Engineer: The target is a bacterial hemerythrin-like domain-containing protein.

Target sequence: MSIKEYLTDEHRECDKLYAKVESLVQEGNWGQAEEAFRAFKDANLLHFKREEDVLFPAFEETTGVVMGPTQVMRMEHAQARDLMDRMEKAIKEKDKKSFLSLGDTFVVLLQQHNMKEEQILYPMCDQHLVADEVIEKMKQL

Starting minibinder: RPELTEGEAWPRFFRELDDAMLVLSPEAQDRAFDAFHEVSRRPPVRDNRAFALAMIRVVREAAQ

This is the structural model for those sequences.
């Protein structure tokens, strides 16, 4: 299994979790929406932590590239975290309009972020890193 | 245009890529991805700035 395959599968699982949240918010099912959003947020934060604590350092150490793609990805993770915090607040306040507006921004950010990882960064990681070693470390988180 | 530093080149590449992807047809997107993968297949790039500049050229060509 490649790094690209492993982490792309995590992106698709997070996408499924987010779609459930959006559906529940559209229905006004706030109790289930809050629970579903926590599940999404936890899964996505674990995915980010796997990248930030294992993948990005491994890439940077092996290639010597520290002012490259991983620096941009960390910045986008910070933006995504901020949006997730705001969306969670909107759910707790039962504020559908704010959640959907924040969600429109978040979906664009995340889709663009994932595409850059899947098409640019992850292939570079597979060229420079030993996939099985990196994946096993990420699974330990 | 002034030369991009190493720290400017990758953010610039990704910004131009994000903008291009909003307007490119699915076929143009696929061609761009194929070109990125071709650039990436070379032996490890010693000049990170030059690599990002090559990627910027791929984006700009796809957007034409």
């Amino acid at each position: 299994m490649s790094i690209k395959e492993y982490l792309t599968d995590e992106h698709r699982e997070c996408d499924k979790l987010y779609a459930k949240v959006e559906s529940l918010v559209q229905e006004g099912n706030w109790g289930q929406a809050e629970e579903a959003f926590r599940a999404f947020k936890d899964a996505n934060l674990l995915h980010f932590k796997r990248e930030e604590d294992v993948l990005f350092p491994a890439f940077e150490e092996t290639t010597g590239v520290v002012m490259g793609p991983t620096q941009v990805m960390r910045m986008e993770h910070a933006q995504a975290r901020d949006l997730m915090d705001r969306m969670e607040k909107a759910i707790k306040e039962k504020d559908k309009k704010s959640f959907l507006s924040l969600g429109d921004t978040f979906v664009v950010l995340l889709q663009q972020h994932n595409m850059k990882e899947e098409q640019i960064l992850y292939p570079m990681c597979d060229q420079h890193l030993v996939a099985d070693e990196v994946i096993e470390k990420m699974k330990q988180l | 245009r002034p030369e991009l530093t190493e720290g400017e080149a990758w953010p610039r590449f990704f910004r131009e890529l994000d903008d291009a992807m909003l307007v490119l047809s699915p076929e143009a997107q696929d061609r761009a991805f194929d070109a990125f993968h071709e650039v990436s297949r070379r032996p490890p790039v010693r000049d990170n700035r030059a690599f990002a500049l090559a990627m910027i050229r791929v984006v700009r060509e796809a957007a034409q």

Analyst: Every structure and binding outcome here is a prediction, and none is a measurement.

Engineer: The first design combines P11W and D18H in binder helix 1. P11 rests on target V72, while D18 touches target Q112, forms a salt bridge with K116 and sits near the like-charged E76. What happens?

Analyst: Computed binding drops sharply, and no reliable pose emerges. Crowding at position 11 or losing the salt bridge could be responsible, but the pair cannot separate them. The start remains the incumbent.

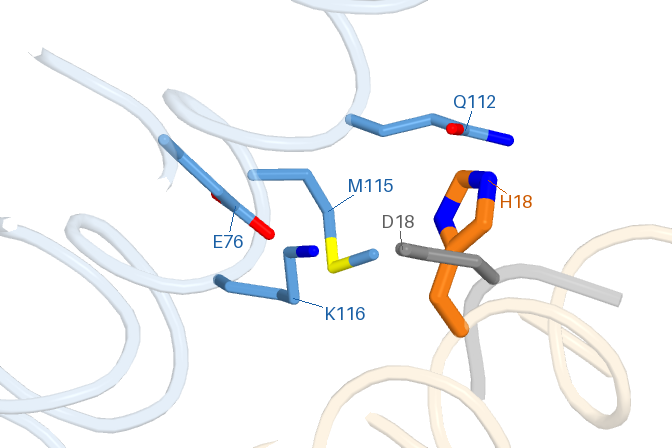
D18H overlaid on the earlier pose near target E76, Q112, M115 and K116, with the old side chain gray, the new one orange and target residues blue. These views use one predicted model apiece and draw its polar contacts as dashes; only those that persist from model to model count as bonds in the text.

Engineer: What about R46K, at a binder loop position with no lasting target contact?

Analyst: It ranks about the same and is not kept. Lysine finds no steady partner either, and it preserves the charge, which probably explains the indifference.

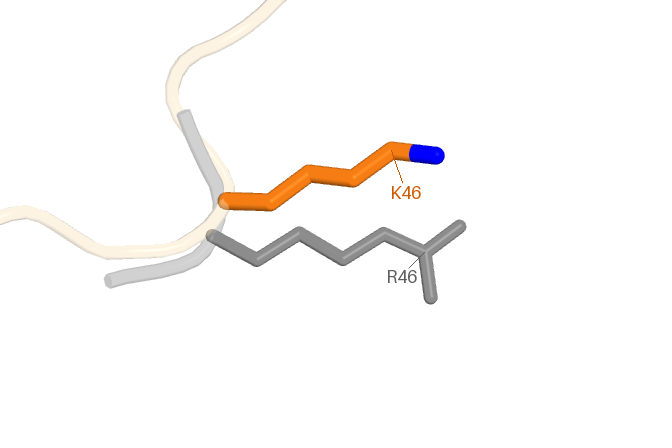
R46K, with no target residue near enough to draw.

Engineer: And D18W alone, replacing the aspartate paired with target K116?

Analyst: That is expected to hurt badly, and the binder cannot be placed with confidence. Tryptophan removes any repulsion from target E76, but the lost salt bridge, the added bulk or both seem to outweigh that.

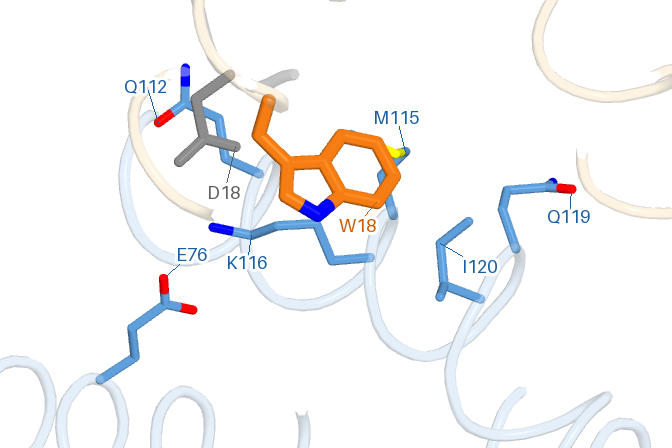
D18W on the earlier pose, with target E76, Q112, M115 and K116.

Engineer: Next come F33G and P44I. F33 in binder helix 2 lies against target M115 and Q119, and loop residue P44 meets target H128.

Analyst: Computed binding holds roughly level, so the incumbent stays. G33 loses the ring's contacts, while I44 reaches target T63, V65 and M124. New loop packing may offset a loss on the helix, or neither may matter much.

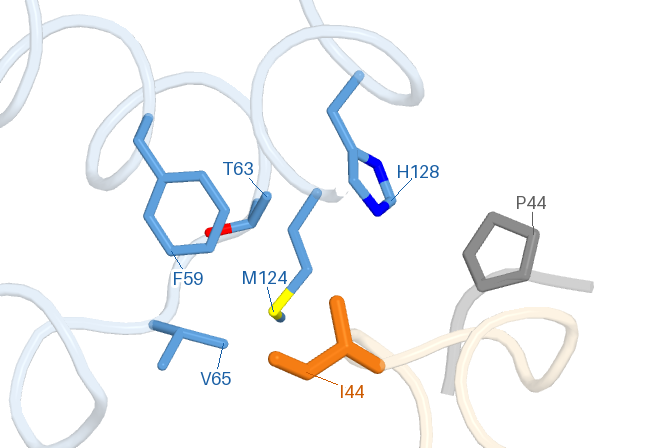
P44I, with the old binder overlaid on the new pose, near target T63, V65, M124 and H128.

Engineer: How about F14I with D18T? Binder F14 sits among target P69, V72, M73, K116 and I120, one helical turn from the D18 salt bridge.

Analyst: The design ranks far worse and has no dependable pose. Both new residues are beta-branched, which suits helices less well, and the ring and charge disappear together. Any of these could contribute.

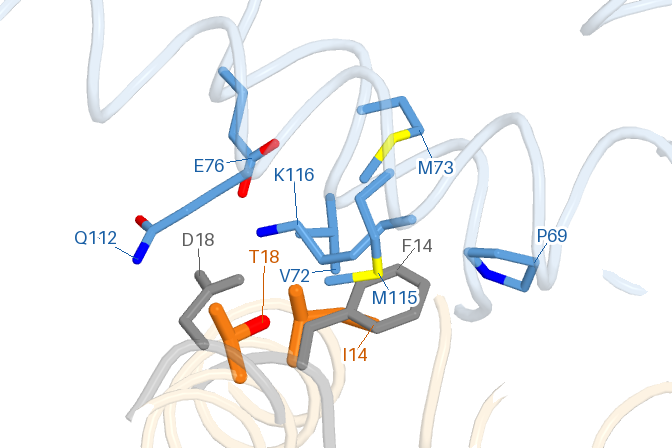
F14I and D18T on the earlier pose, with target P69, V72, M73 and K116.

Engineer: F14E replaces that same ring, alongside L22F, where the binder's leucine only grazes target Q112. How do they fare?

Analyst: Predicted binding is much weaker, with no trustworthy placement. Putting a carboxylate into a largely hydrophobic patch is the likely cost, although L22F cannot be cleared.

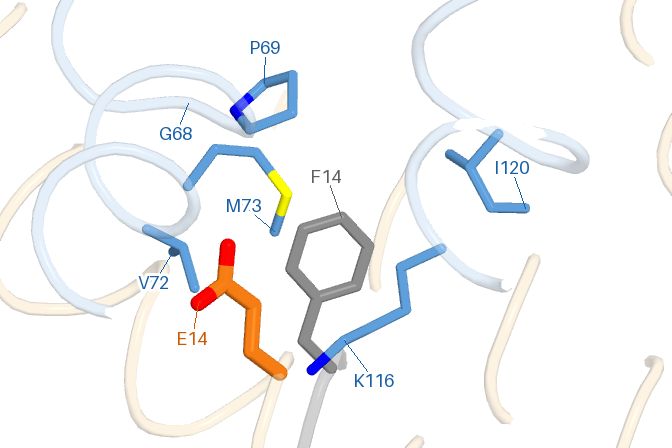
F14E on the earlier pose, with target P69, V72, M73 and I120.

Engineer: Now L22M and S40T. Binder L22 brushes target Q112, and S40 in helix 2 makes a backbone hydrogen bond to target Q127.

Analyst: The ranking hardly moves, and neither is retained. M22 still skims target Q112, T40 trades the hydrogen bond for packing against target M124, and binder M55 picks up target I120. These look like exchanges of similar value.

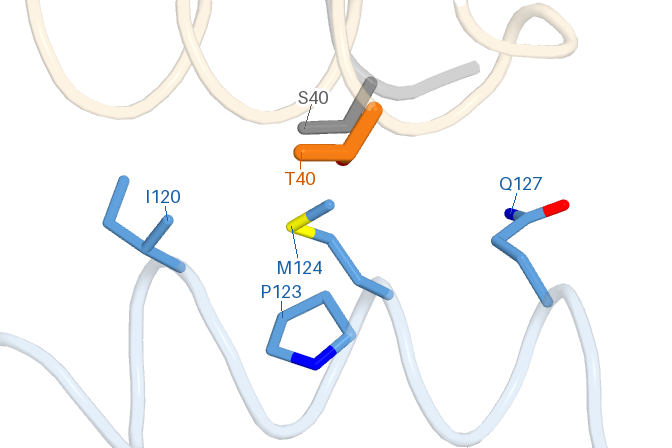
S40T beside target I120, P123, M124 and Q127.

Engineer: What of D18L with H37E? D18 pairs with target K116, and H37 in binder helix 2 hydrogen-bonds to target Q119, including its backbone.

Analyst: Computed binding falls steeply, leaving the pose uncertain. Leucine cannot form the salt bridge, and glutamate cannot ordinarily donate a hydrogen bond as histidine can. Either substitution could be at fault.

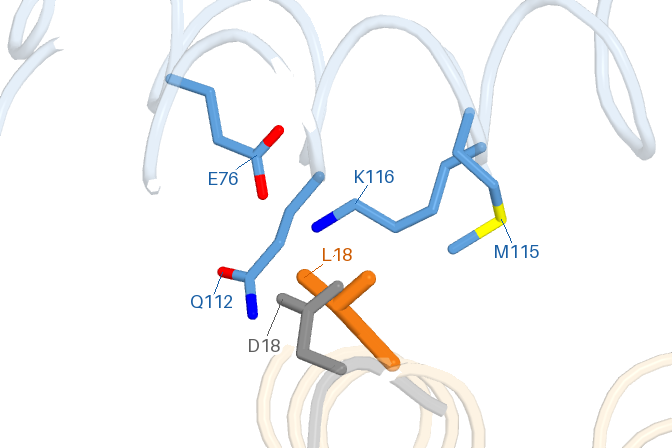
D18L on the earlier pose, with target E76, Q112, M115 and K116.

Engineer: Suppose only that histidine changes, with H37M replacing the partner of target Q119.

Analyst: Predicted binding is essentially unchanged, so the histidine stays. M37 leans on target P123, binder M21 gains target M115, and binder S40 bonds to target Q127 through its side chain instead of its backbone. The histidine's hydrogen bonds appear replaceable.

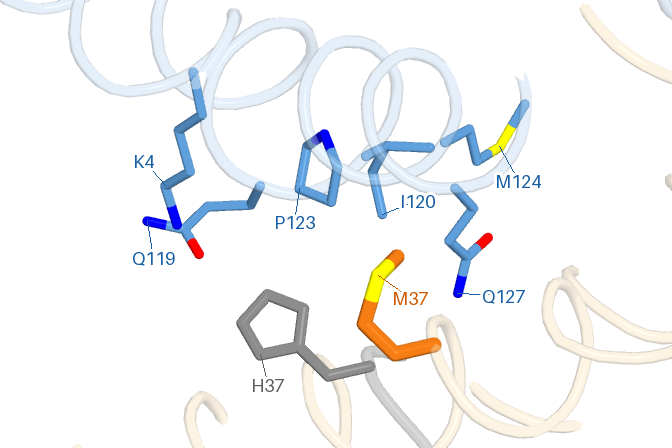
H37M beside target Q119, I120, P123 and Q127.

Engineer: Then F13N with F14V. Both binder rings touch target I120, and F14 also covers the patch around target V72.

Analyst: Together they are expected to hurt greatly, and no convincing complex appears. Removing two adjacent aromatics probably strips too much hydrophobic surface from helix 1.

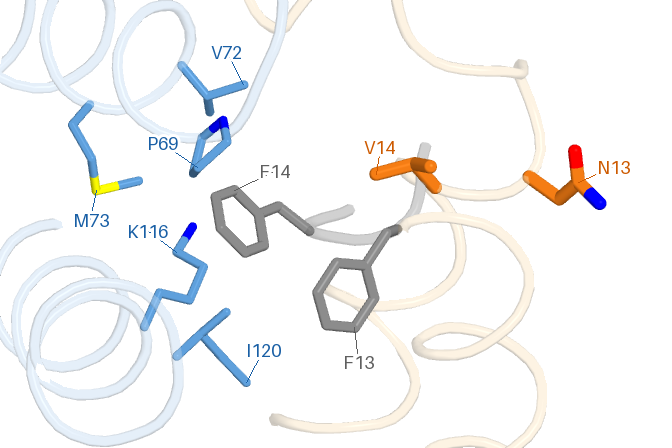
F13N and F14V on the earlier pose, with target P69, V72, M73 and I120.

Engineer: And F14V by itself, leaving binder F13 against target I120?

Analyst: It also ranks far worse, again without a reliable pose, so this substitution is enough on its own. Valine is hydrophobic but presumably too short to span the surface that phenylalanine covers.

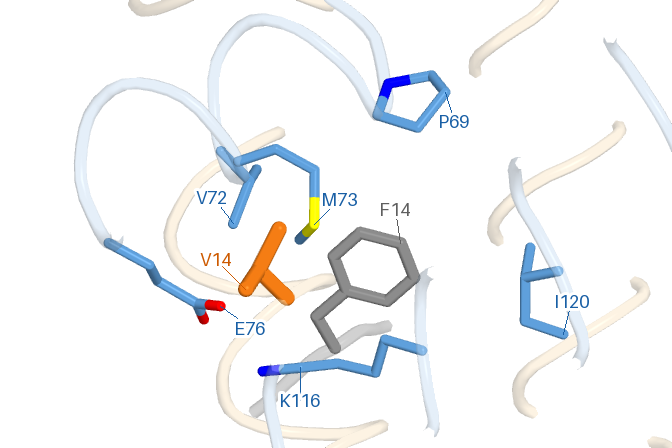
F14V on the earlier pose, with target P69, V72, M73 and I120.

Engineer: F14W offers that surface a larger ring. What is the prediction?

Analyst: Much weaker computed binding. W14 keeps the same neighbors and adds a hydrogen bond to the backbone of target P69, while binder M21 gains target M115. However, binder W10, L17 and D18 lose their packing on target I120, M115 and Q112, respectively. The bigger ring may unsettle the rest of the helix.

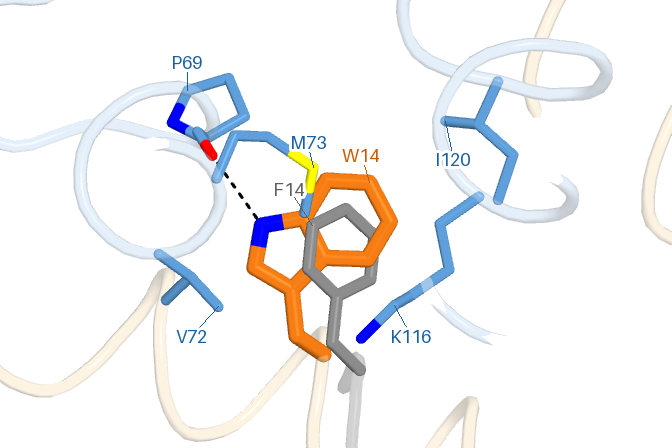
F14W among target P69, V72, M73, K116 and I120.

Engineer: What does G7A do? That glycine in binder helix 1 scarcely reaches target M67.

Analyst: It makes no real difference to the ranking and is set aside. The methyl settles against target M67 and binder M21 meets target M115, but binder P44 leaves target H128. The small changes may cancel.

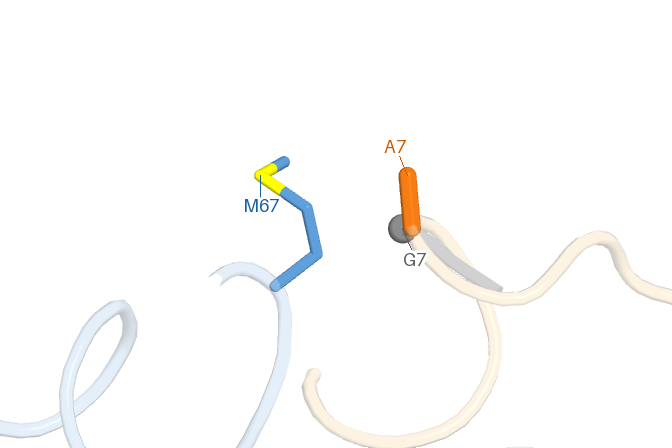
G7A beside target M67.

Engineer: Next, W10L and S40Q. Binder W10 spreads across target G68, P69, I120 and M124, and S40 has its backbone bond to target Q127.

Analyst: This design is predicted to bind far more weakly, and its placement is unresolved. Leucine probably cannot cover what the broad indole does. Position 40 tolerates threonine in another pair, but that does not clear glutamine.

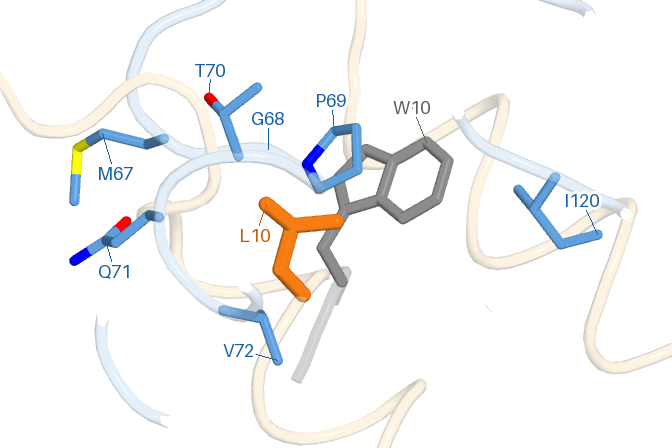
W10L on the earlier pose, with target M67, G68, P69 and I120.

Engineer: How about F36L with R46K? F36 in binder helix 2 touches target I120, while R46 has no steady partner.

Analyst: Computed binding goes up, and this becomes the incumbent. L36 still touches target I120, and binder M21 replaces L17 against target M115. Since R46K alone is neutral, F36L is the likelier cause, perhaps because a smaller side chain lets the helices settle more comfortably.

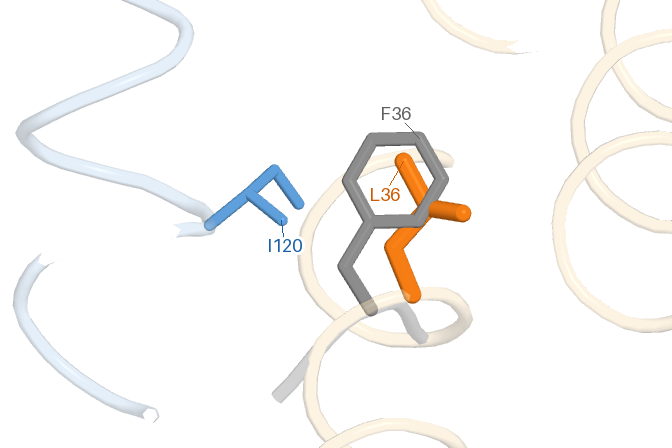
F36L beside target I120.

Engineer: On that background, P43N changes a binder loop proline that just brushes target H128.

Analyst: It ranks better and is carried forward. N43 has no stable target contact, though binder L17 regains target M115. Releasing proline's backbone constraint may let the loop relax, but the local contacts do not explain the gain.

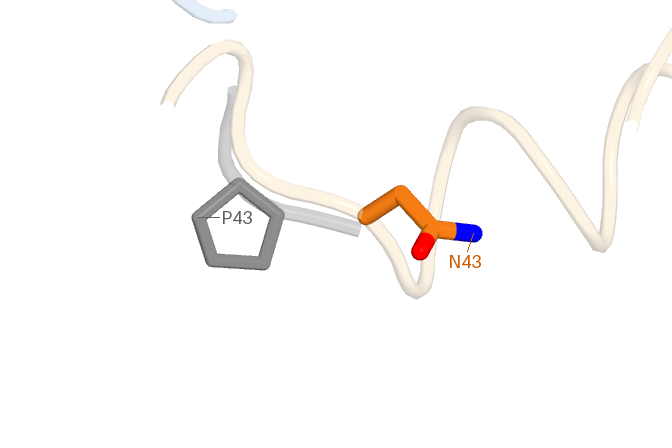
P43N, with the old binder overlaid on the new pose and no target residue close enough to show.

Engineer: What about F14L, at the ring lying among target P69, V72, M73, K116 and I120?

Analyst: Computed binding goes down, so phenylalanine stays. L14 holds only target V72 and K116, and binder L17 loses target M115. Leucine seems to fill just part of the site, which suggests that shape matters along with hydrophobicity.

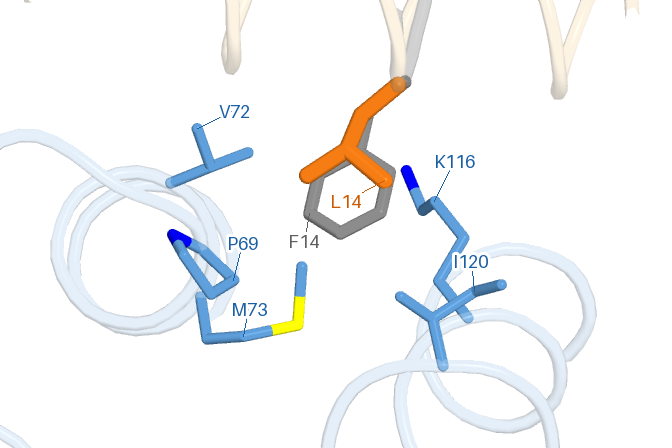
F14L among target P69, V72, M73, K116 and I120.

Engineer: Now N43R and D47E, both at binder loop positions without steady target contacts.

Analyst: The pair is expected to help, and both join the incumbent. Neither new side chain holds onto the target, but nearby binder K46 now rests on target T63. A shift in the loop is plausible, though neither substitution can be credited alone.

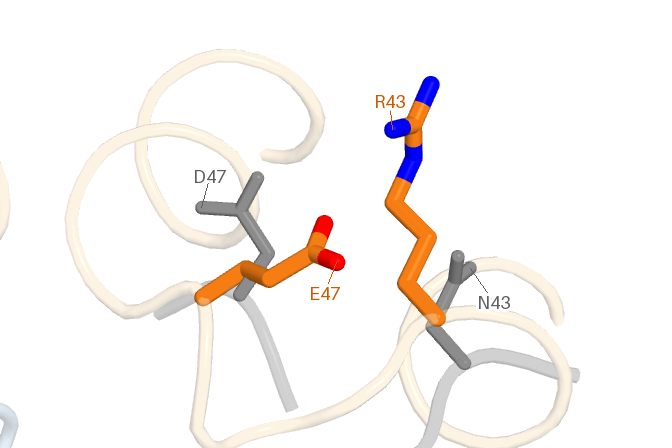
N43R and D47E, with no target residue near enough to draw.

Engineer: And A28G with V45I? A28 in binder helix 2 has no regular target contact, while loop residue V45 touches target T63 and H128.

Analyst: Predicted binding stays about level, and the incumbent stands. G28 remains without a partner, and I45 keeps valine's contacts while adding target M124. That extra packing may be worth little, or glycine's cost to the helix may offset it.

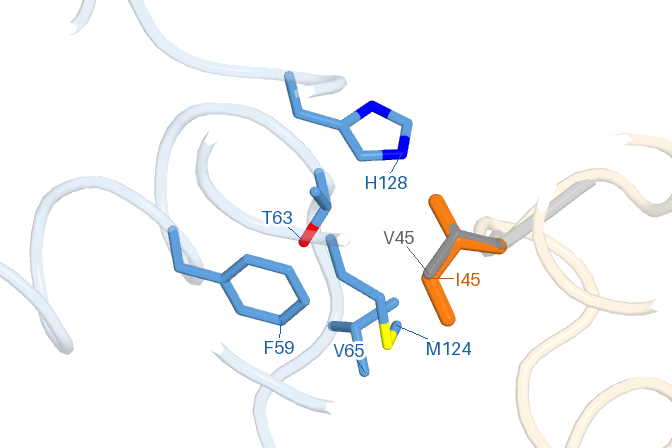
V45I beside target F59, T63, V65, M124 and H128.

Engineer: Which design is best overall?

Analyst: The one carrying F36L, P43R, R46K and D47E, with position 43 changed by way of asparagine. It is predicted to bind far more tightly than the start, and its interface is modelled with confidence.

Final sequence: RPELTEGEAWPRFFRELDDAMLVLSPEAQDRAFDALHEVSRRRPVKENRAFALAMIRVVREAAQ

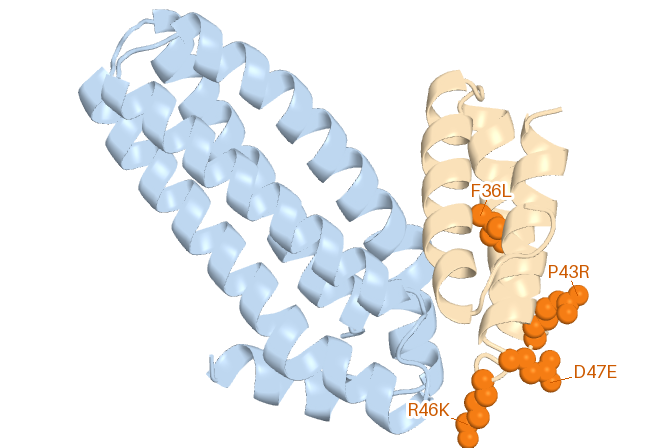
The final complex, with the target pale blue, the binder pale orange and side chains that differ from the start as orange spheres.

Engineer: What does this target want from a binder?

Analyst: The predictions favor an aromatic face on binder helix 1, with W10, F13 and F14 covering the region around target P69, V72, I120 and M124. Phenylalanine at 14 is the clearest preference, since valine, leucine and tryptophan each rank worse on their own. They also favor aspartate at 18 opposite target K116. Every design replacing it falls sharply, although only D18W isolates the position, and the evidence for W10 and F13 comes only from contacts and paired substitutions.

On binder helix 2, leucine at 36 appears to suit target I120, while position 37 accepts either histidine's hydrogen bonds or methionine's packing. The favored loop has no proline at 43 and lies against target T63 and H128. The predictions argue against resizing the F14 ring, putting charge in its hydrophobic site or giving up the salt bridge, and the computed gains come from adjusting helix 2 and the loop while those anchors stay in place.